Target, a GerMN domain-containing protein: MCGCGTGQVQPVDRGVPVVLWLRGDDVLVPAPVDASCEDPSSEVVEATLRTLAAAPSTQERDRGLASALPPSARLELVATSDGLARVDVDLIDLGDPERLPFAVGQLVLSVTSAPGVDAVEMTTSGRLVEAPLPGGALADGAVTADDYAELLSGPDETADVPSDLGCPDPDPER

Starting binder, a nanobody: QVQLQESGGGLVQPGGSLRLSCAASGTTDRLGLVGWYRQAPGKERELVASIWSGIITNYAESVEGRFTISRDNVKNTLYLQMNSLKPEDTAMYYCRDFLRNSWGQGTQVTVSS

Predicted starting complex, target first:
Amino acid sequence: MCGCGTGQVQPVDRGVPVVLWLRGDDVLVPAPVDASCEDPSSEVVEATLRTLAAAPSTQERDRGLASALPPSARLELVATSDGLARVDVDLIDLGDPERLPFAVGQLVLSVTSAPGVDAVEMTTSGRLVEAPLPGGALADGAVTADDYAELLSGPDETADVPSDLGCPDPDPER
Amino acid sequence: QVQLQESGGGLVQPGGSLRLSCAASGTTDRLGLVGWYRQAPGKERELVASIWSGIITNYAESVEGRFTISRDNVKNTLYLQMNSLKPEDTAMYYCRDFLRNSWGQGTQVTVSS
């Protein structure tokens, strides 16, 4: 069960909800959030949003983890329905615009780690926000973890996107 | 490749107004995250305003309340409306597409009596 004392660190990105932090200005790294995959989807999403809005912990910062989200960001879950989470974003100070795809990647990857959430749609003051994709294109609405998966690998890495990031999909009804 | 072309600069008296335009070509996608920079002689280039998704805006403190950034999706054009211009607004103004890391060639704004 516990790998402590053997020098192995358990992956935090499998079977639990996660948030994503930025390391070295170019890669997103999962970290645990205080929620359970057995909690309702909306509660898990709200926990990831609260954690994202609260800066990385001291231990996480000591590991070189940061956030591309500005400190003034407010993130509010508006609704969940049919695997879609709508999140209202209030970015009073955008900060460094070059980091925006990473900030959006943090949001999308964290929220889709919740059970039963496949896609995220961002709004601000009720208006749909076009999501910047890592390659420079724009999404016209909902975005998925796959859209941001390349941010989970550094520029010199060729690792595939983990298909098991976060909570497993809920069991189909019987 | 996206190509950006600024226009609308010129000489204006203090208190005057100008509207800068930045036309994009070489892409059919909308300008998703774009902004205006300026560089005065002997100074570093500084961000003046940015706009995300045509609706989320940010401004440098020195221009807030006087400048307005906007985007026309049909023309794929970025605008900067500059009101109440001051001599310290004198600079070369550049537009930038942040997602494609593309810059225009610049348009000069000179505020002088």

The site on the target combines a hydrophobic patch (L91, P97, L100, V104, M122, V129, P132) with the acidic residues E98, E130 and D140. The nanobody meets it mainly through its three binding loops, the CDRs. Numbering runs sequentially along each chain rather than following an antibody scheme.

Each round makes one substitution in the parent sequence, the best design so far. All effects are computational: structures and outcomes are predicted, not measured.

## Round 1: L to A at position 33

The L to A substitution at position 33 compromises predicted affinity. In CDR1, L33 rests against target P97 and L100, whereas alanine only grazes L100. Binder W52 also trades target V104, M122 and V129 for L94, suggesting that leucine both covers the patch and helps seat the tryptophan. L33 stays.

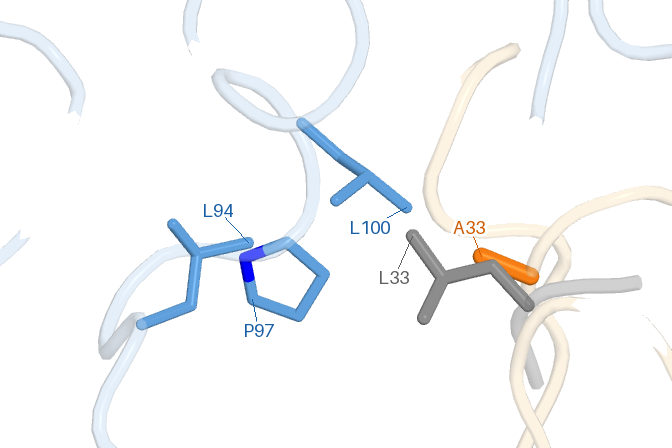
L to A at position 33, with the old side chain gray, the new one orange, and target L94, P97 and L100 blue. The close-ups each come from a single predicted structure, whose polar contacts are dashed; the text counts only contacts that most of the models share.

## Round 2: W to I at position 52

What is modeled here is W to I at position 52, and it appears to impair binding. This CDR2 tryptophan spans target L91, L100, V104, M122, V129 and P132 and hydrogen-bonds to the E130 backbone. Isoleucine keeps only L100 and P132, and binder R71 loses its salt bridge to target E130. The patch seems too broad for the smaller side chain, and W52 is retained.

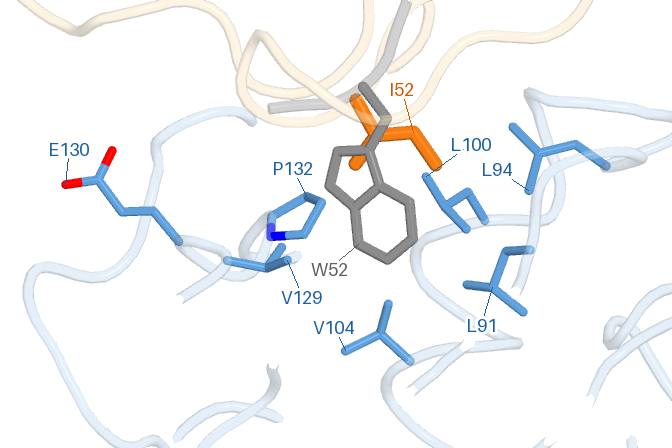
W to I at position 52, among target L91, L100, V104, V129, E130 and P132.

## Round 3: S to E at position 53

Once S to E at position 53 is introduced, the predicted interaction weakens sharply. Like serine, glutamate at this CDR2 position touches target V129 and E130 and bonds to the E130 backbone, but it brings negative charge close to that acid. Despite new contacts with target L94 and G95, the binder loses the W52 hydrogen bond and its links to target D140 and R127. Length, charge or both may be responsible. The parent sequence stands.

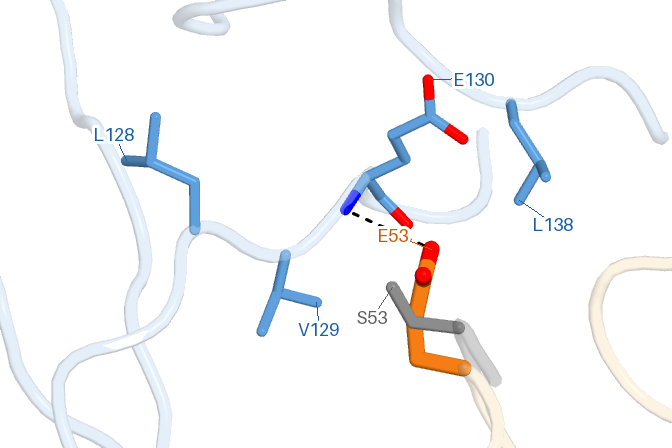
S to E at position 53, beside target L128, V129 and E130.

## Round 4: I to R at position 56

Changing I to R at position 56 severely compromises predicted affinity. In CDR2, I56 lies against target T124 and V129. The arginine variant cannot be placed reliably on the target, so its contacts are unknown, but a long, charged side chain plausibly suits this largely nonpolar spot poorly. I56 stays.

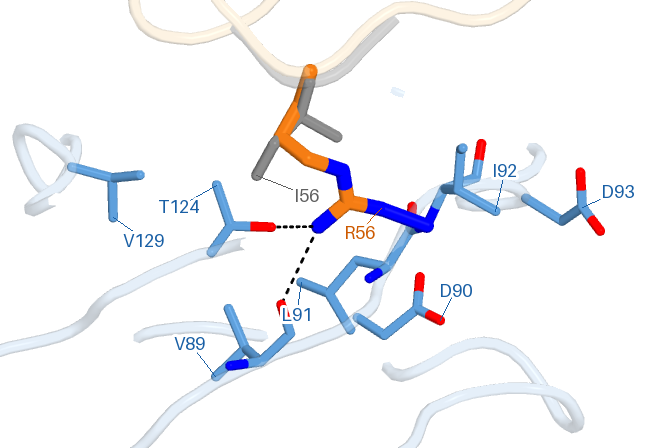
I to R at position 56, with target L91, D93, T124 and V129.

## Round 5: L to R at position 31

Modeled next is L to R at position 31, which appears to impair binding greatly. The CDR1 leucine only brushes target L138, while arginine lies against target E130. Binder R71 loses its salt bridge to that glutamate, binder S53 no longer presses against it, and binder L99 trades target P101 for L138. Arginine may disturb an existing network despite its complementary charge. L31 is kept.

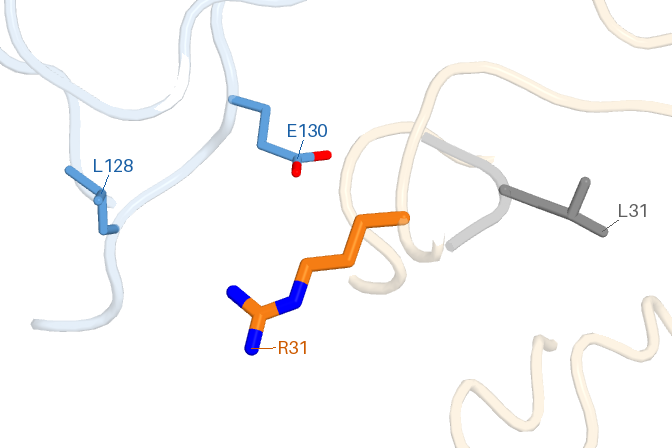
L to R at position 31 near target L128 and E130, with the old binder laid onto the new pose.

## Round 6: G to L at position 32

With G to L at position 32 in place, the predicted interaction strengthens. Glycine at this CDR1 position scarcely reaches target L138, whereas leucine settles against E130, P132 and L138. Binder W52 also gains contact with target L94, and binder F98 with target E98. The likely benefit is that a hydrophobic side chain fills unused space. This variant becomes the parent sequence.

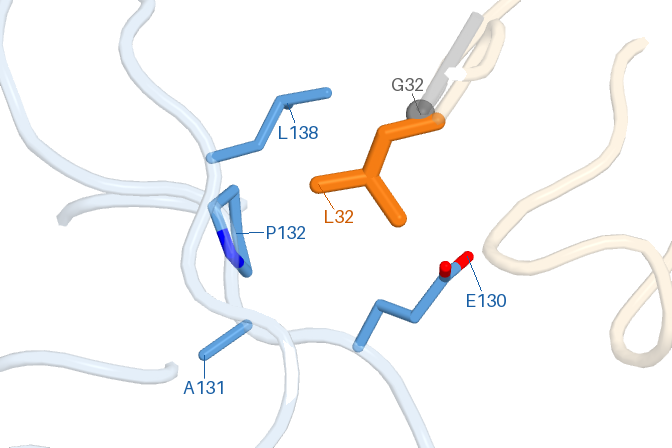
G to L at position 32, with target E130, A131, P132 and L138.

## Round 7: S to K at position 53

The S to K substitution at position 53 sharply reduces predicted affinity. In the parent sequence, serine touches target V129 and hydrogen-bonds to E130, including its backbone. Lysine might seem a natural partner for that acid, yet no dependable binding arrangement emerges. Together with round 3, this suggests that long side chains fit badly here whatever their charge. The substitution is dropped.

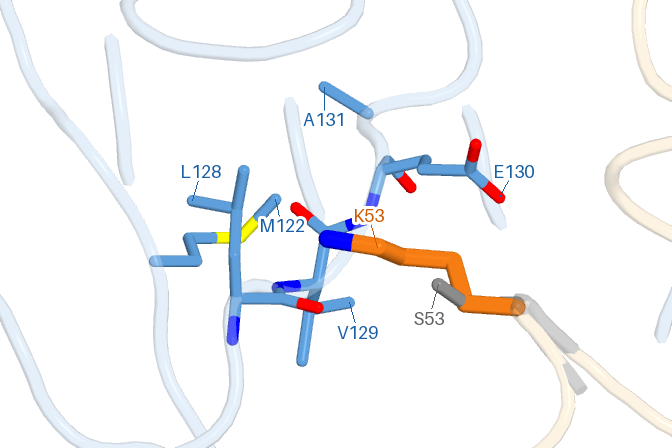
S to K at position 53 near target V129 and E130, with the variant laid onto the earlier design's pose.

## Round 8: L to K at position 99

This round models L to K at position 99, and binding appears to suffer badly. In CDR3, L99 leans on target P132 and G136. With lysine, the binder's placement becomes uncertain. One possible reason is that neither target residue offers a charge to repay the cost of removing water from lysine. L99 stays.

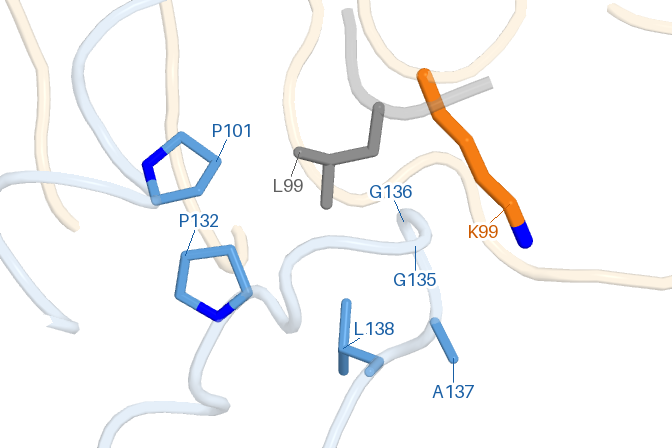
L to K at position 99, with target P101, P132, G136 and L138.

## Round 9: S to D at position 53

Once S to D at position 53 is introduced, the computed interaction strengthens. Aspartate keeps the contact with target V129 and the bond to the E130 backbone, and it nestles against E130 in place of serine's other hydrogen bond. Like glutamate, it puts two negative charges close together, so its shorter reach may be what matters, although glutamate was tried before binder L32 was present. The contacts do not fully explain the gain. D53 joins L32 in the parent sequence.

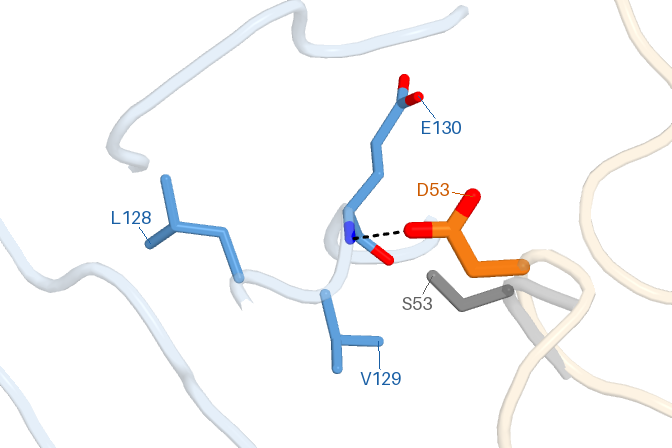
S to D at position 53, beside target L128, V129 and E130.

## Round 10: L to I at position 99

The L to I substitution at position 99 lowers predicted affinity. Leucine now contacts only target P132. Isoleucine keeps that contact and adds G136, while binder I55 gains target T124, so the contacts do not account for the decline. Branching nearer the backbone may fit less comfortably. L99 is retained.

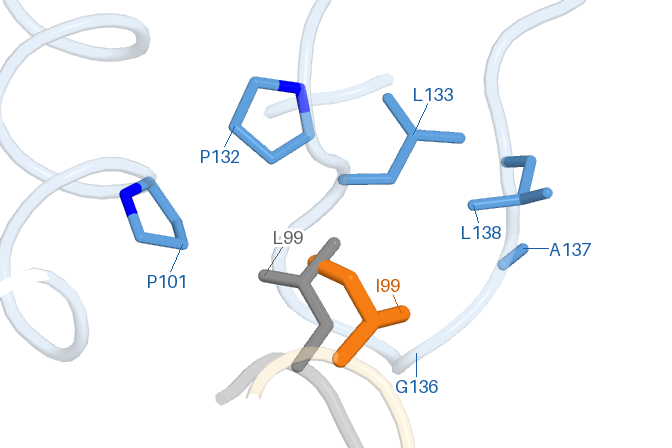
L to I at position 99, with target P101, P132 and G136.

## Round 11: I to V at position 55

Modeling I to V at position 55 suggests that it impairs binding. The CDR2 isoleucine rests on target R127, and valine touches both T124 and R127. These contacts give no clear reason for the loss, a reminder that touching more residues need not mean a better fit. I55 stays.

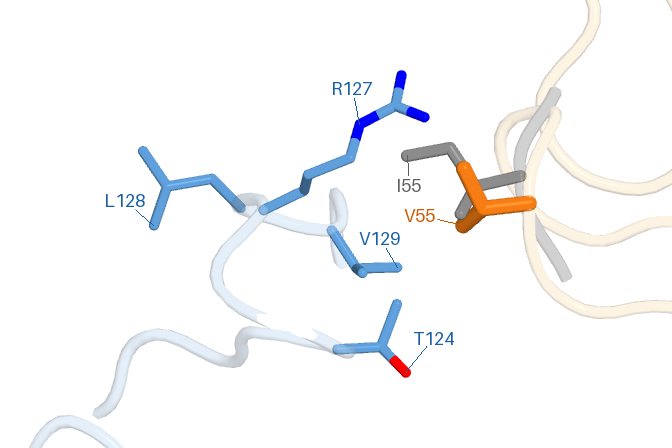
I to V at position 55, near target T124 and R127.

## Round 12: N to L at position 58

After N to L at position 58, the predicted interaction weakens. In CDR2, N58 sits against target L94 and hydrogen-bonds to its backbone. Leucine's side chain cannot form that bond and merely skims target L91 through L94, while binder I55 loses target R127. A polar group seems useful here because even a hydrophobic residue has a polar backbone. N58 is kept.

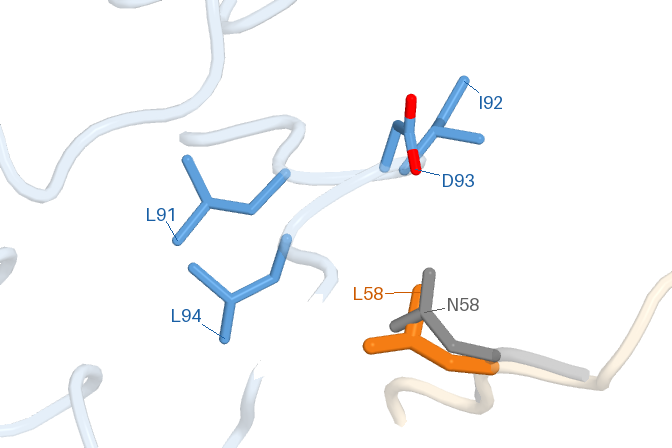
N to L at position 58, alongside target L91, I92, D93 and L94.

## Round 13: D to G at position 53

The D to G substitution at position 53 greatly compromises predicted affinity. Aspartate's contacts with target V129 and E130 disappear, backbone bond included, and glycine forms nothing lasting in their place. Binder D29 also loses target L138, and binder I56 loses target V129, though binder I55 gains target T124. This position apparently needs a short side chain, and having none may loosen the loop. D53 stays.

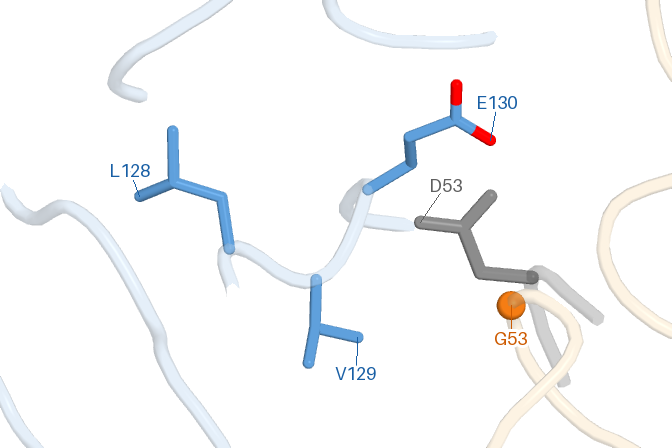
D to G at position 53, beside target L128, V129 and E130.

## Round 14: R to P at position 30

What is modeled here is R to P at position 30, and it appears to impair binding severely. In CDR1, R30 forms salt bridges with target E130 and D140 and lies against L138. Proline makes only glancing contact with E130 and L138. Lost charge pairing is the likely cause, though proline may also distort the loop. R30 is retained.

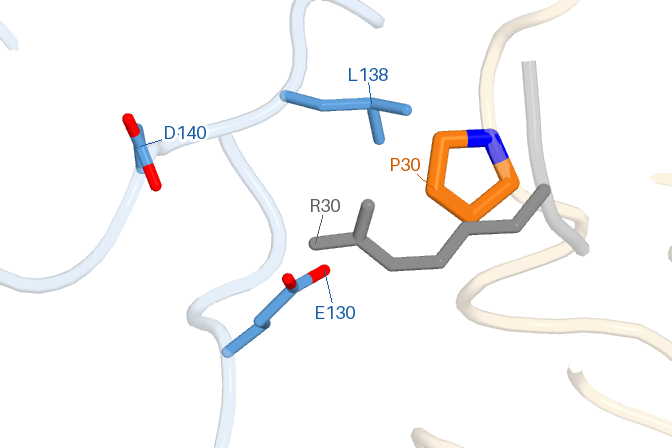
R to P at position 30, with target E130, L138 and D140.

## Round 15: S to R at position 50

Once S to R at position 50 is introduced, the predicted interaction weakens drastically. This CDR2 serine lies just within reach of target P97, and the arginine variant yields no trustworthy complex. A lightly engaged position may still lack room for a large, charged side chain. The parent sequence is unchanged.

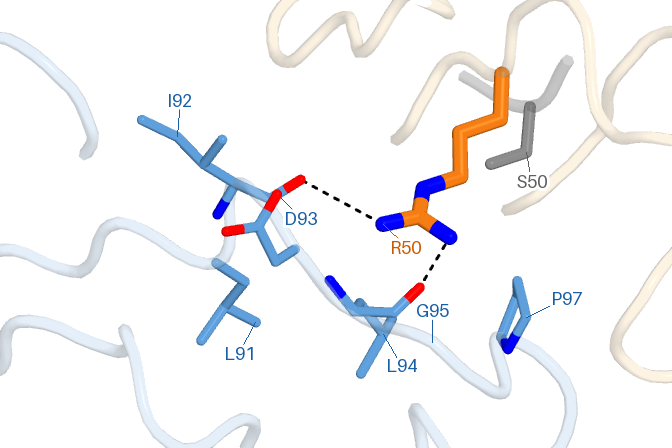
S to R at position 50, near target L91, D93, L94 and P97.

## The resulting design

The best design carries G to L at position 32 and S to D at position 53. It is predicted to bind far better than the starting nanobody, with a confidently modeled interface.

Final sequence: QVQLQESGGGLVQPGGSLRLSCAASGTTDRLLLVGWYRQAPGKERELVASIWDGIITNYAESVEGRFTISRDNVKNTLYLQMNSLKPEDTAMYYCRDFLRNSWGQGTQVTVSS

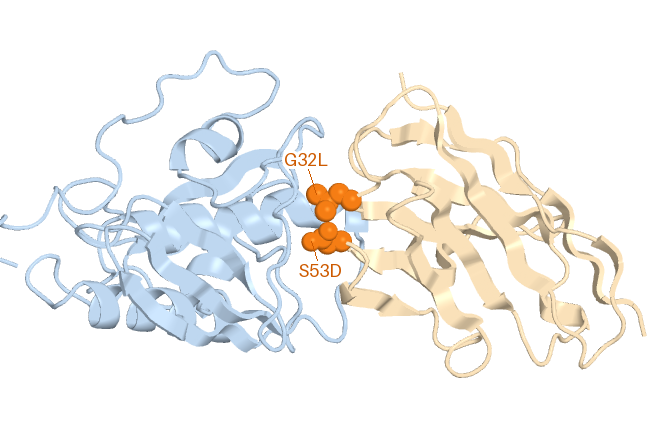
The whole final complex, with the target pale blue, the binder pale orange and the side chains that differ from the start as orange spheres.

The predictions favor a hydrophobic center on the binder: a broad aromatic at 52, leucine at 33 against target P97 and L100, and leucine at 32 reaching target P132 and L138. Around it, they prefer isoleucine at binder positions 55 and 56 and leucine at 99, and even close relatives fare worse at 55 and 99.

For polar contacts, they favor arginine at binder position 30 to pair with target E130 and D140, asparagine at 58 for the target L94 backbone, and a short polar residue at 53 for the target E130 backbone, with aspartate the best of those tried.

They argue against shrinking binder residues 33 or 52, placing glycine or a long side chain at 53, and adding long, positively charged residues at 31, 50, 56 or 99, despite the site's acidic residues.